Mutating a minibinder against an XRE family regulator

The target is a DNA-binding XRE family transcriptional regulator from Longibaculum muris, or possibly one domain of it.

Target sequence: METISLAAEVIGRRLSEIRNERNLTIQRMAVNADIDPKHLKKMENGISEPSVLVLNKIMKSIGGNLTDFFDYHFDEIYFLVIEERGDCFEKE

Starting binder sequence: DREYEKEIRREVRKRIIKKVEEALENGKDYVYLIIDGKEEEISLDDAIRMLFEFKELLKILNQ

Backbone model:
């Protein structure tokens, strides 16, 4: 099987981070956003990459927007994931 | 180095996300980005995917 895509993994971790900040369960966030809870769980686990439309729908359901999603926390997760994968630019 | 990449990612990310949000507000499923000096029509999903490719961000930086 293919490895989990970088985009799906980073987006999924950011989704989970935001959901936990709001003290929402998978079920509560999915109901609020009118999406399938199983699909949201797959997205958070990096198995299913959400479309921009789905991502916007989730963010709007909690009073946010894509700017909030793709902020400095998103960048921190990106760098954490590439370091875990050995793609880090720490080498001279 | 790492600090240089962070600055470029932040600047270009802001430009891309602003355009994506404007497109969503206007009911469009694409944006126009200037890539290597040429205007390109890019789907919303592809625009977001560019955030994960540093060399793609460099192509946008000076536009």
């Amino acid at each position: 099987m293919e490895t989990i895509s970088l985009a799906a993994e980073v987006i999924g971790r950011r989704l989970s981070e935001i959901r936990n900040e709001r003290n929402l369960t998978i079920q509560r966030m999915a109901v609020n956003a009118d999406i399938d809870p199983k699909h949201l769980k797959k997205m958070e686990n990096g198995i299913s990459e959400p479309s921009v439309l789905v991502l916007n729908k989730i963010m709007k359901s909690i009073g946010g927007n894509l700017t909030d999603f793709f902020d400095y926390h998103f960048d921190e997760i990106y760098f954490l994931v590439i370091e875990e994968r050995g793609d880090c630019f720490e080498k001279e | 180095d790492r600090e240089y990449e962070k600055e470029i990612r932040r600047e270009v990310r802001k430009r891309i996300i602003k355009k994506v949000e404007e497109a969503l507000e206007n009911g469009k499923d694409y944006v126009y980005l200037i890539i290597d000096g040429k205007e390109e029509e890019i789907s919303l999903d592809d625009a977001i995917r560019m955030l994960f490719e540093f060399k793609e961000l460099l192509k946008i930086l000076n536009q």

All structures and binding effects described here are computed, not observed in experiments.

The first step makes the mutations E5V and F52I. The variant is expected to bind far less well than the starting design. In the binder's first helix, E5 lies against target F79 and F89, while valine finds no steady partner. In the second helix, F52 nestles among target L6, A7, V10, I11, F74 and Y78, and isoleucine loses L6 and V10. An underfilled hydrophobic pocket is a likely cause, though either mutation could contribute. The starting design remains the current lead.

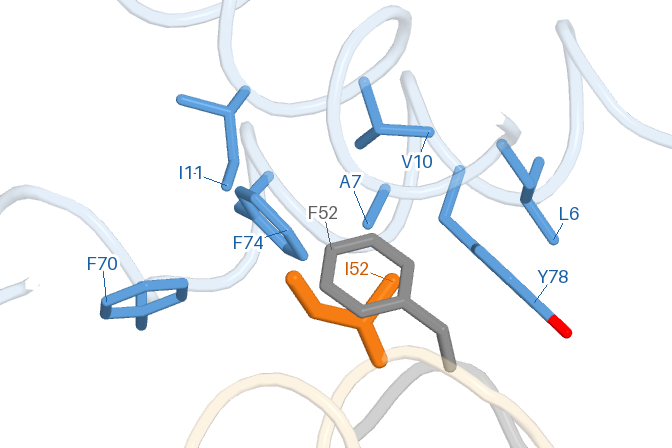
F52I beside target L6, A7, V10, I11, F74 and Y78, with the old side chain in gray, the new one in orange and target residues in blue. Each close-up shows one of several predicted models, with close polar atoms joined by dashes; the text follows the consensus of the predictions, so the two can differ.

Next come V20W and F52L, and the prediction is much poorer binding. In the first helix, tryptophan packs against target V52, L66 and F70, where valine made only glancing contact. Leucine at binder position 52 gains a backbone hydrogen bond to target Y78 but gives up L6, V10 and I11. The pocket again looks underfilled, although the bulky tryptophan may also do harm, since binder E21 loses its hold on target L66.

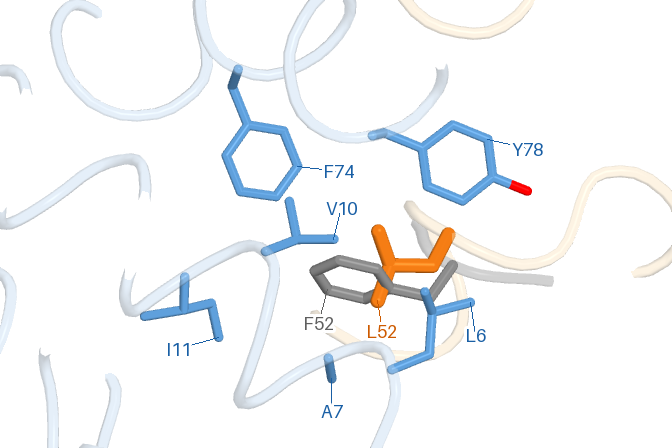
F52L with target L6, A7, V10, I11, F74 and Y78.

The binder now receives R2A and K6R, near its N-terminus. The modelled outcome is essentially no change. Alanine removes a salt bridge to target E83, while R6 keeps the lysine's contact with target F79 and adds a bridge to E76. The two may cancel, or neither may matter much. The pair is not kept.

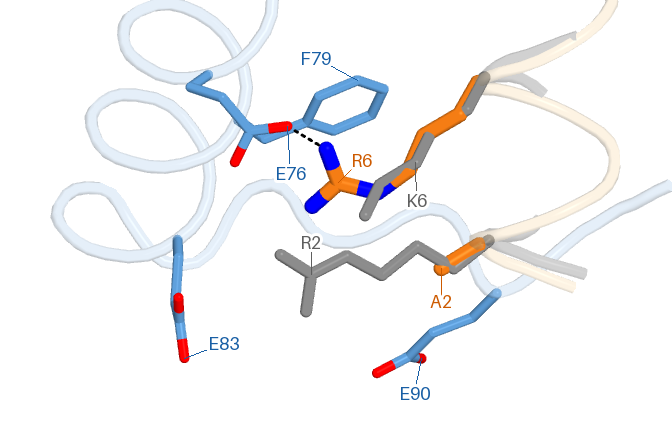
K6R and R2A with target E76, F79, E83 and E90.

Given E5Q and R49E, the variant is expected to roughly equal the current lead. Q5 leaves target F79 and F89 for E90. In the binder's second helix, R49 forms a salt bridge with the target's own E49, and the mutation puts two negative charges close together instead. That would normally be unfavorable, so this bridge seems to contribute little. The current lead stays.

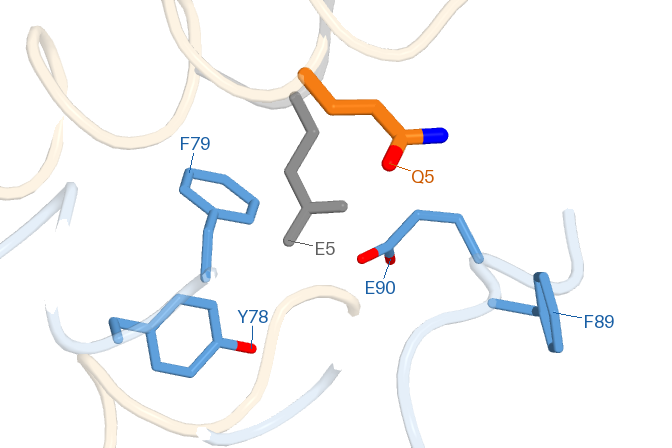
E5Q with target Y78, F79, F89 and E90.

For R13Q and E21S, both in the first helix, binding is predicted to be about the same. Q13 keeps the arginine's hydrogen bond to the backbone of target F70 and replaces its salt bridge to D75 with a hydrogen bond. Binder E21 bonds to the backbone of target L66 and T67 and to the T67 side chain, whereas serine hardly reaches them. Such bonds may earn little because water can satisfy the same groups. Neither mutation is kept.

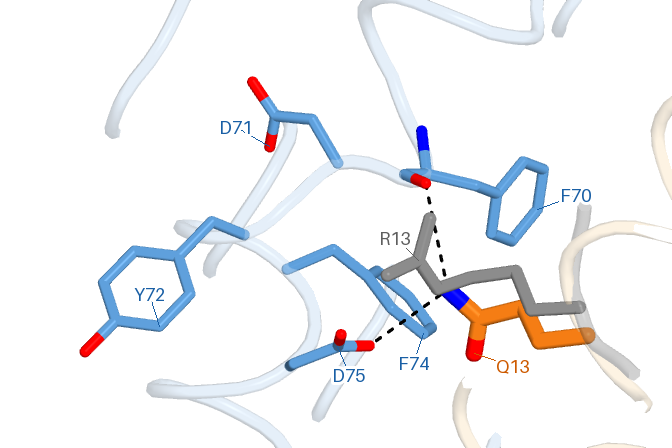
R13Q with target F70, D71, F74 and D75.

The next step introduces I17V and E21R, and the computed result is no real change. Midway along the first helix, valine retains the isoleucine's hydrophobic contacts with target L66 and F70, losing only T67. R21 lies along target N65, L66 and T67 and still hydrogen-bonds to T67. A slightly smaller residue at 17 and a reversed charge at 21 appear tolerable, but the current lead is unchanged.

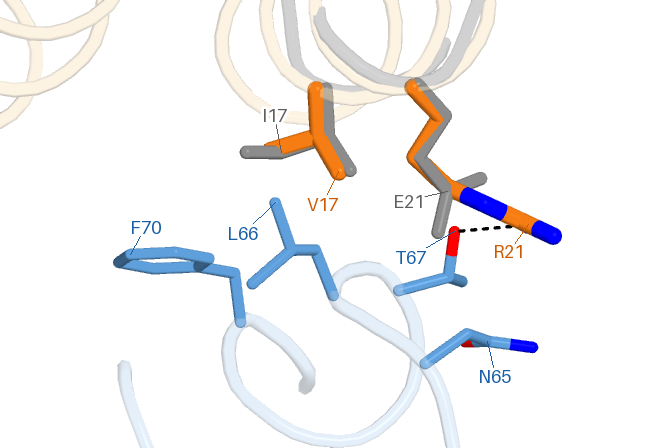
E21R and I17V with target N65, L66, T67 and F70.

With R9W and E21Y, the variant is expected to match the current lead. In the first helix, R9 rests on target Y78 and F79, and tryptophan extends that contact to F74 and D75. Neighboring binder R10 gains a salt bridge to target E76. Y21 packs where the glutamate did, without its hydrogen bonds. Gains and losses may offset each other, and the pair is set aside.

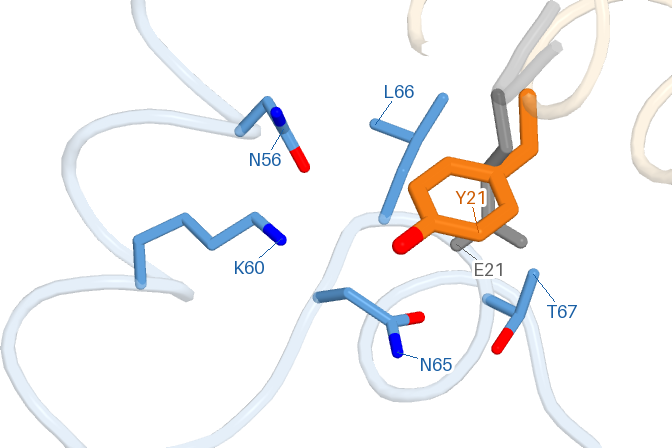
E21Y with target N65, L66 and T67.

D1S and R13K follow, and the prediction is improved binding. Binder position 1 has no steady target contact before or after. K13 keeps the salt bridge to target D75 and hydrogen-bonds to the backbone of D71 as well as F70. Lysine's compact charged tip plausibly suits this cluster of oxygen atoms, though an indirect effect of D1S cannot be excluded. This variant becomes the current lead.

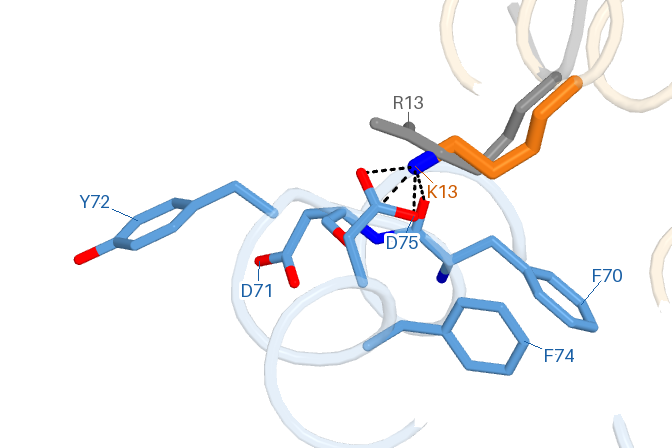
R13K with target F70, D71, F74 and D75.

The binder then takes R10K and I17N. The modelled outcome is a steep decline. R10 forms a salt bridge with target D75 in the current lead, and lysine makes no steady contact there. N17 only grazes target F70, abandoning the isoleucine's packing on L66 and T67. A polar amide probably suits this greasy surface badly, although the lost bridge may add to the cost. Both mutations are dropped.

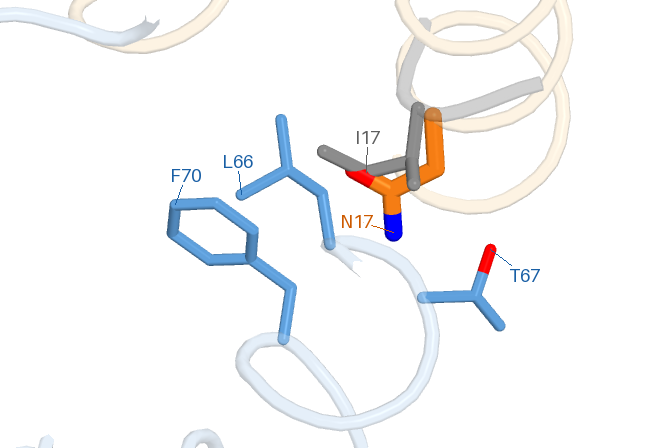
I17N with target L66, T67 and F70.

Given R9F and R49E, the variant is expected to surpass the current lead. F9 spreads over target F74, D75, Y78 and F79, and binder R10 adds contact with F79 and a salt bridge to E76. Binder E49 again faces the like charge of target E49. Since R49E brought no gain alongside E5Q, the ring on this aromatic patch is the likelier source. Tryptophan reached the same residues without a net gain, but with a different companion mutation and background. R9F and R49E join D1S and R13K in the current lead.

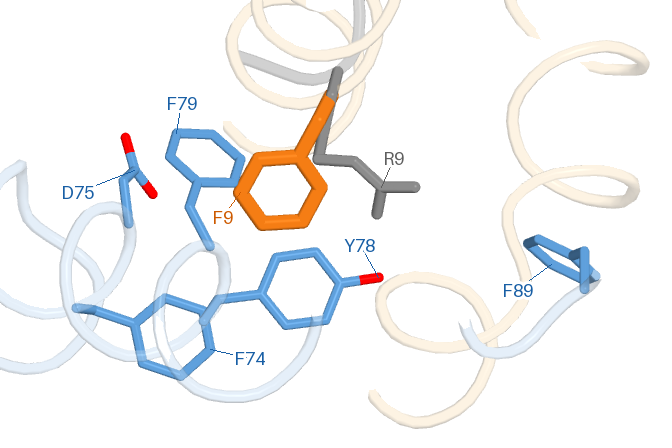
R9F with target F74, D75, Y78 and F79.

For I48H and E53F, the prediction is much weaker binding. In the second helix, I48 packs against target V52 and F70; histidine keeps both and adds I11. Binder position 53, in a loop, has no steady contact either way. The contacts alone do not explain the drop, though burying a polar ring among hydrophobic residues could. The variant is discarded.

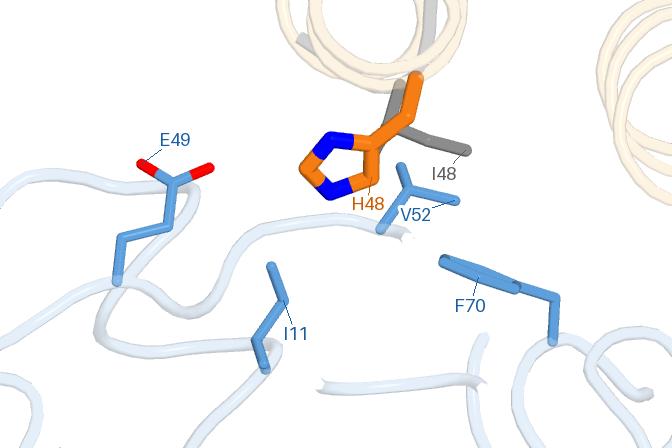
I48H with target I11, V52 and F70.

The following step makes K13Q and E49R, and the computed outcome is a decline. R49 restores the salt bridge to target E49. Q13, however, loses the bond to the target D71 backbone and holds D75 without a charge pairing, while binder R10 lets go of target E76 and F79. Glutamine looked comparable to arginine earlier, so lysine may offer something both lack. The current lead stands.

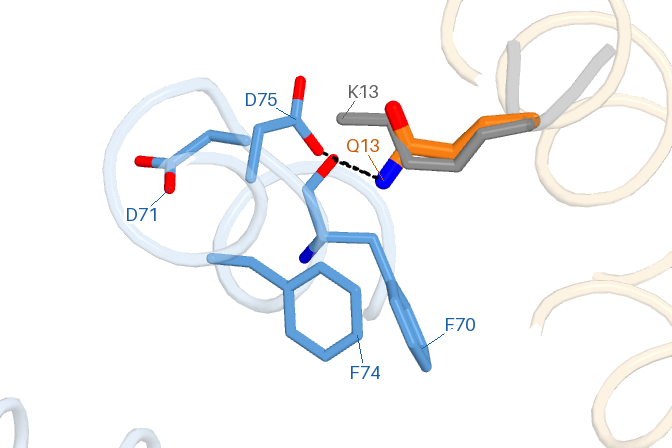
K13Q with target F70, D71, F74 and D75.

With F9T and E21S, the variant is expected to fall far short of the current lead. Threonine makes no steady contact with the patch around target Y78 and F79, and binder R10 loses its bridges to target D75 and E76. S21 again scarcely reaches target L66 and T67. Because E21S was tolerated before, the missing ring is the probable cause. Neither mutation is carried forward.

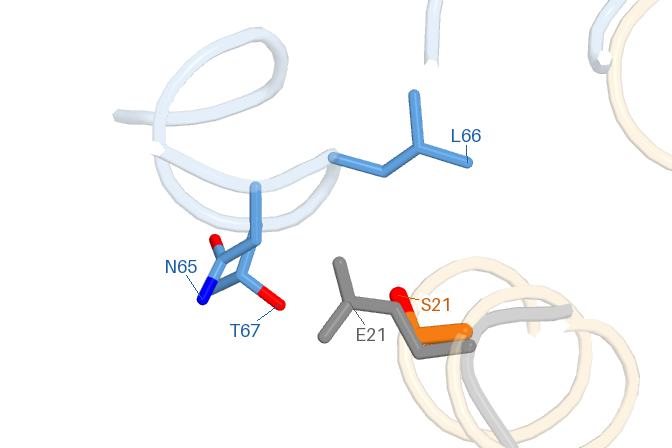
E21S with target N65, L66 and T67.

F9Y and E21Y come next, with binding predicted to be largely unaffected. Y9 stays on target Y78 and F79, trades F74 for F89 and hydrogen-bonds to D75, while binder R10 loses its bridge to that aspartate. Y21 rests on target N65 and T67 without hydrogen bonds. Either ring seems to serve at position 9, and the current lead is retained.

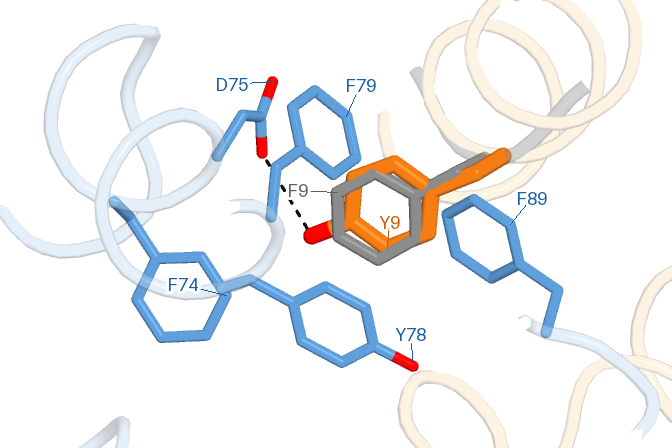
F9Y with target F74, D75, Y78, F79 and F89.

The binder now receives R2Y and I17W. The modelled outcome is a large decline. Y2 picks up target F89. W17 touches target L66, T67 and F70 and hydrogen-bonds to T67, where isoleucine in the current lead packs only on F70. Binder R10 and K13 lose some contacts, but the same losses were harmless in the previous step. The contacts leave the result unexplained, though tryptophan may be too bulky here. The pair is rejected.

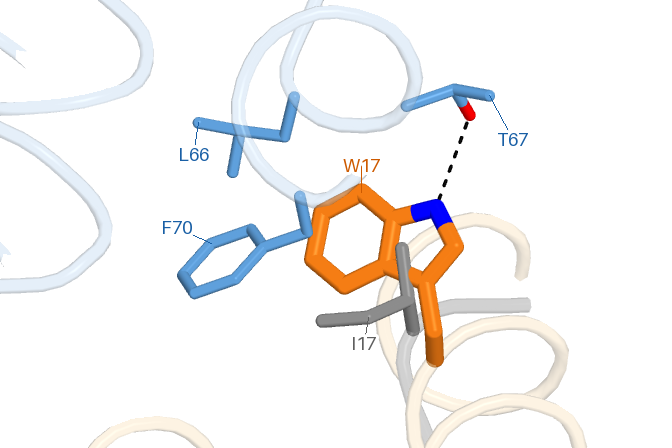
I17W with target L66, T67 and F70.

Given K13L and D45R, the variant is expected to bind less well than the current lead. Leucine packs on target F70 and F74 but can form neither the lysine's hydrogen bonds nor its salt bridge. In the second helix, D45 sits against target S51 and accepts a hydrogen bond from the V52 backbone, while arginine finds no steady partner. Either loss could be responsible, and neither mutation is kept.

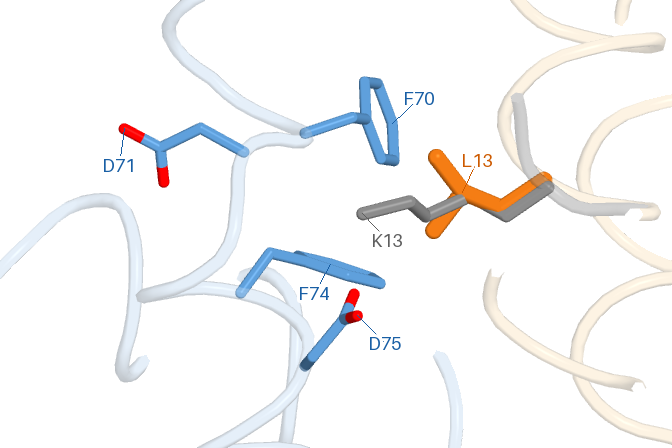
K13L with target F70, D71, F74 and D75.

For D45H and F52V, the prediction is far poorer binding. Histidine loses the aspartate's contacts and only brushes target E49. Valine keeps target A7, I11 and F74 but misses L6, V10 and Y78. The whole binder shifts, and its F9 leaves target D75, Y78 and F79, which suggests that one or both original residues anchor its placement. The current lead stays.

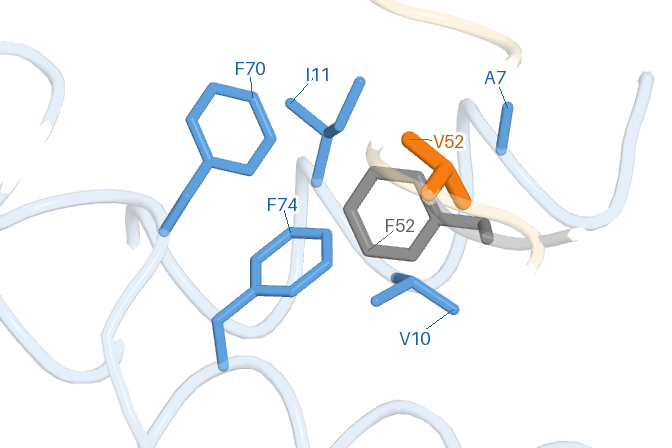
F52V with target A7, V10, I11, F70 and F74, the old binder laid onto the new pose.

The best design overall carries D1S, R9F, R13K and R49E. It is predicted to bind far better than the starting design, and its interface is modelled with confidence.

Final binder sequence: SREYEKEIFREVKKRIIKKVEEALENGKDYVYLIIDGKEEEISLDDAIEMLFEFKELLKILNQ

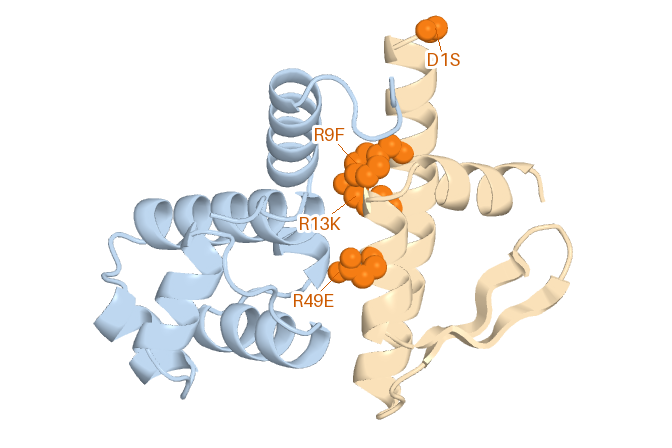
The final complex, with the target in pale blue, the binder in pale orange and side chains that differ from the start as orange spheres.

Because mutations came in pairs, the lessons for single positions are inferences. The predictions favor phenylalanine at binder position 52, filling the pocket of target L6, A7, V10, I11, F74 and Y78, and phenylalanine or tyrosine at 9, covering target Y78 and F79. They favor lysine at 13, between target D75 and the F70 and D71 backbone, and modest aliphatic side chains at 17 and 48 against target F70. Binder R10 and D45 seem worth keeping, while positions 21 and 49 accept either charge. The predictions argue against smaller aliphatic residues at 52, a small side chain at 9, polar residues at 17 or 48, and possibly tryptophan at 17 or 20, even where it adds contacts.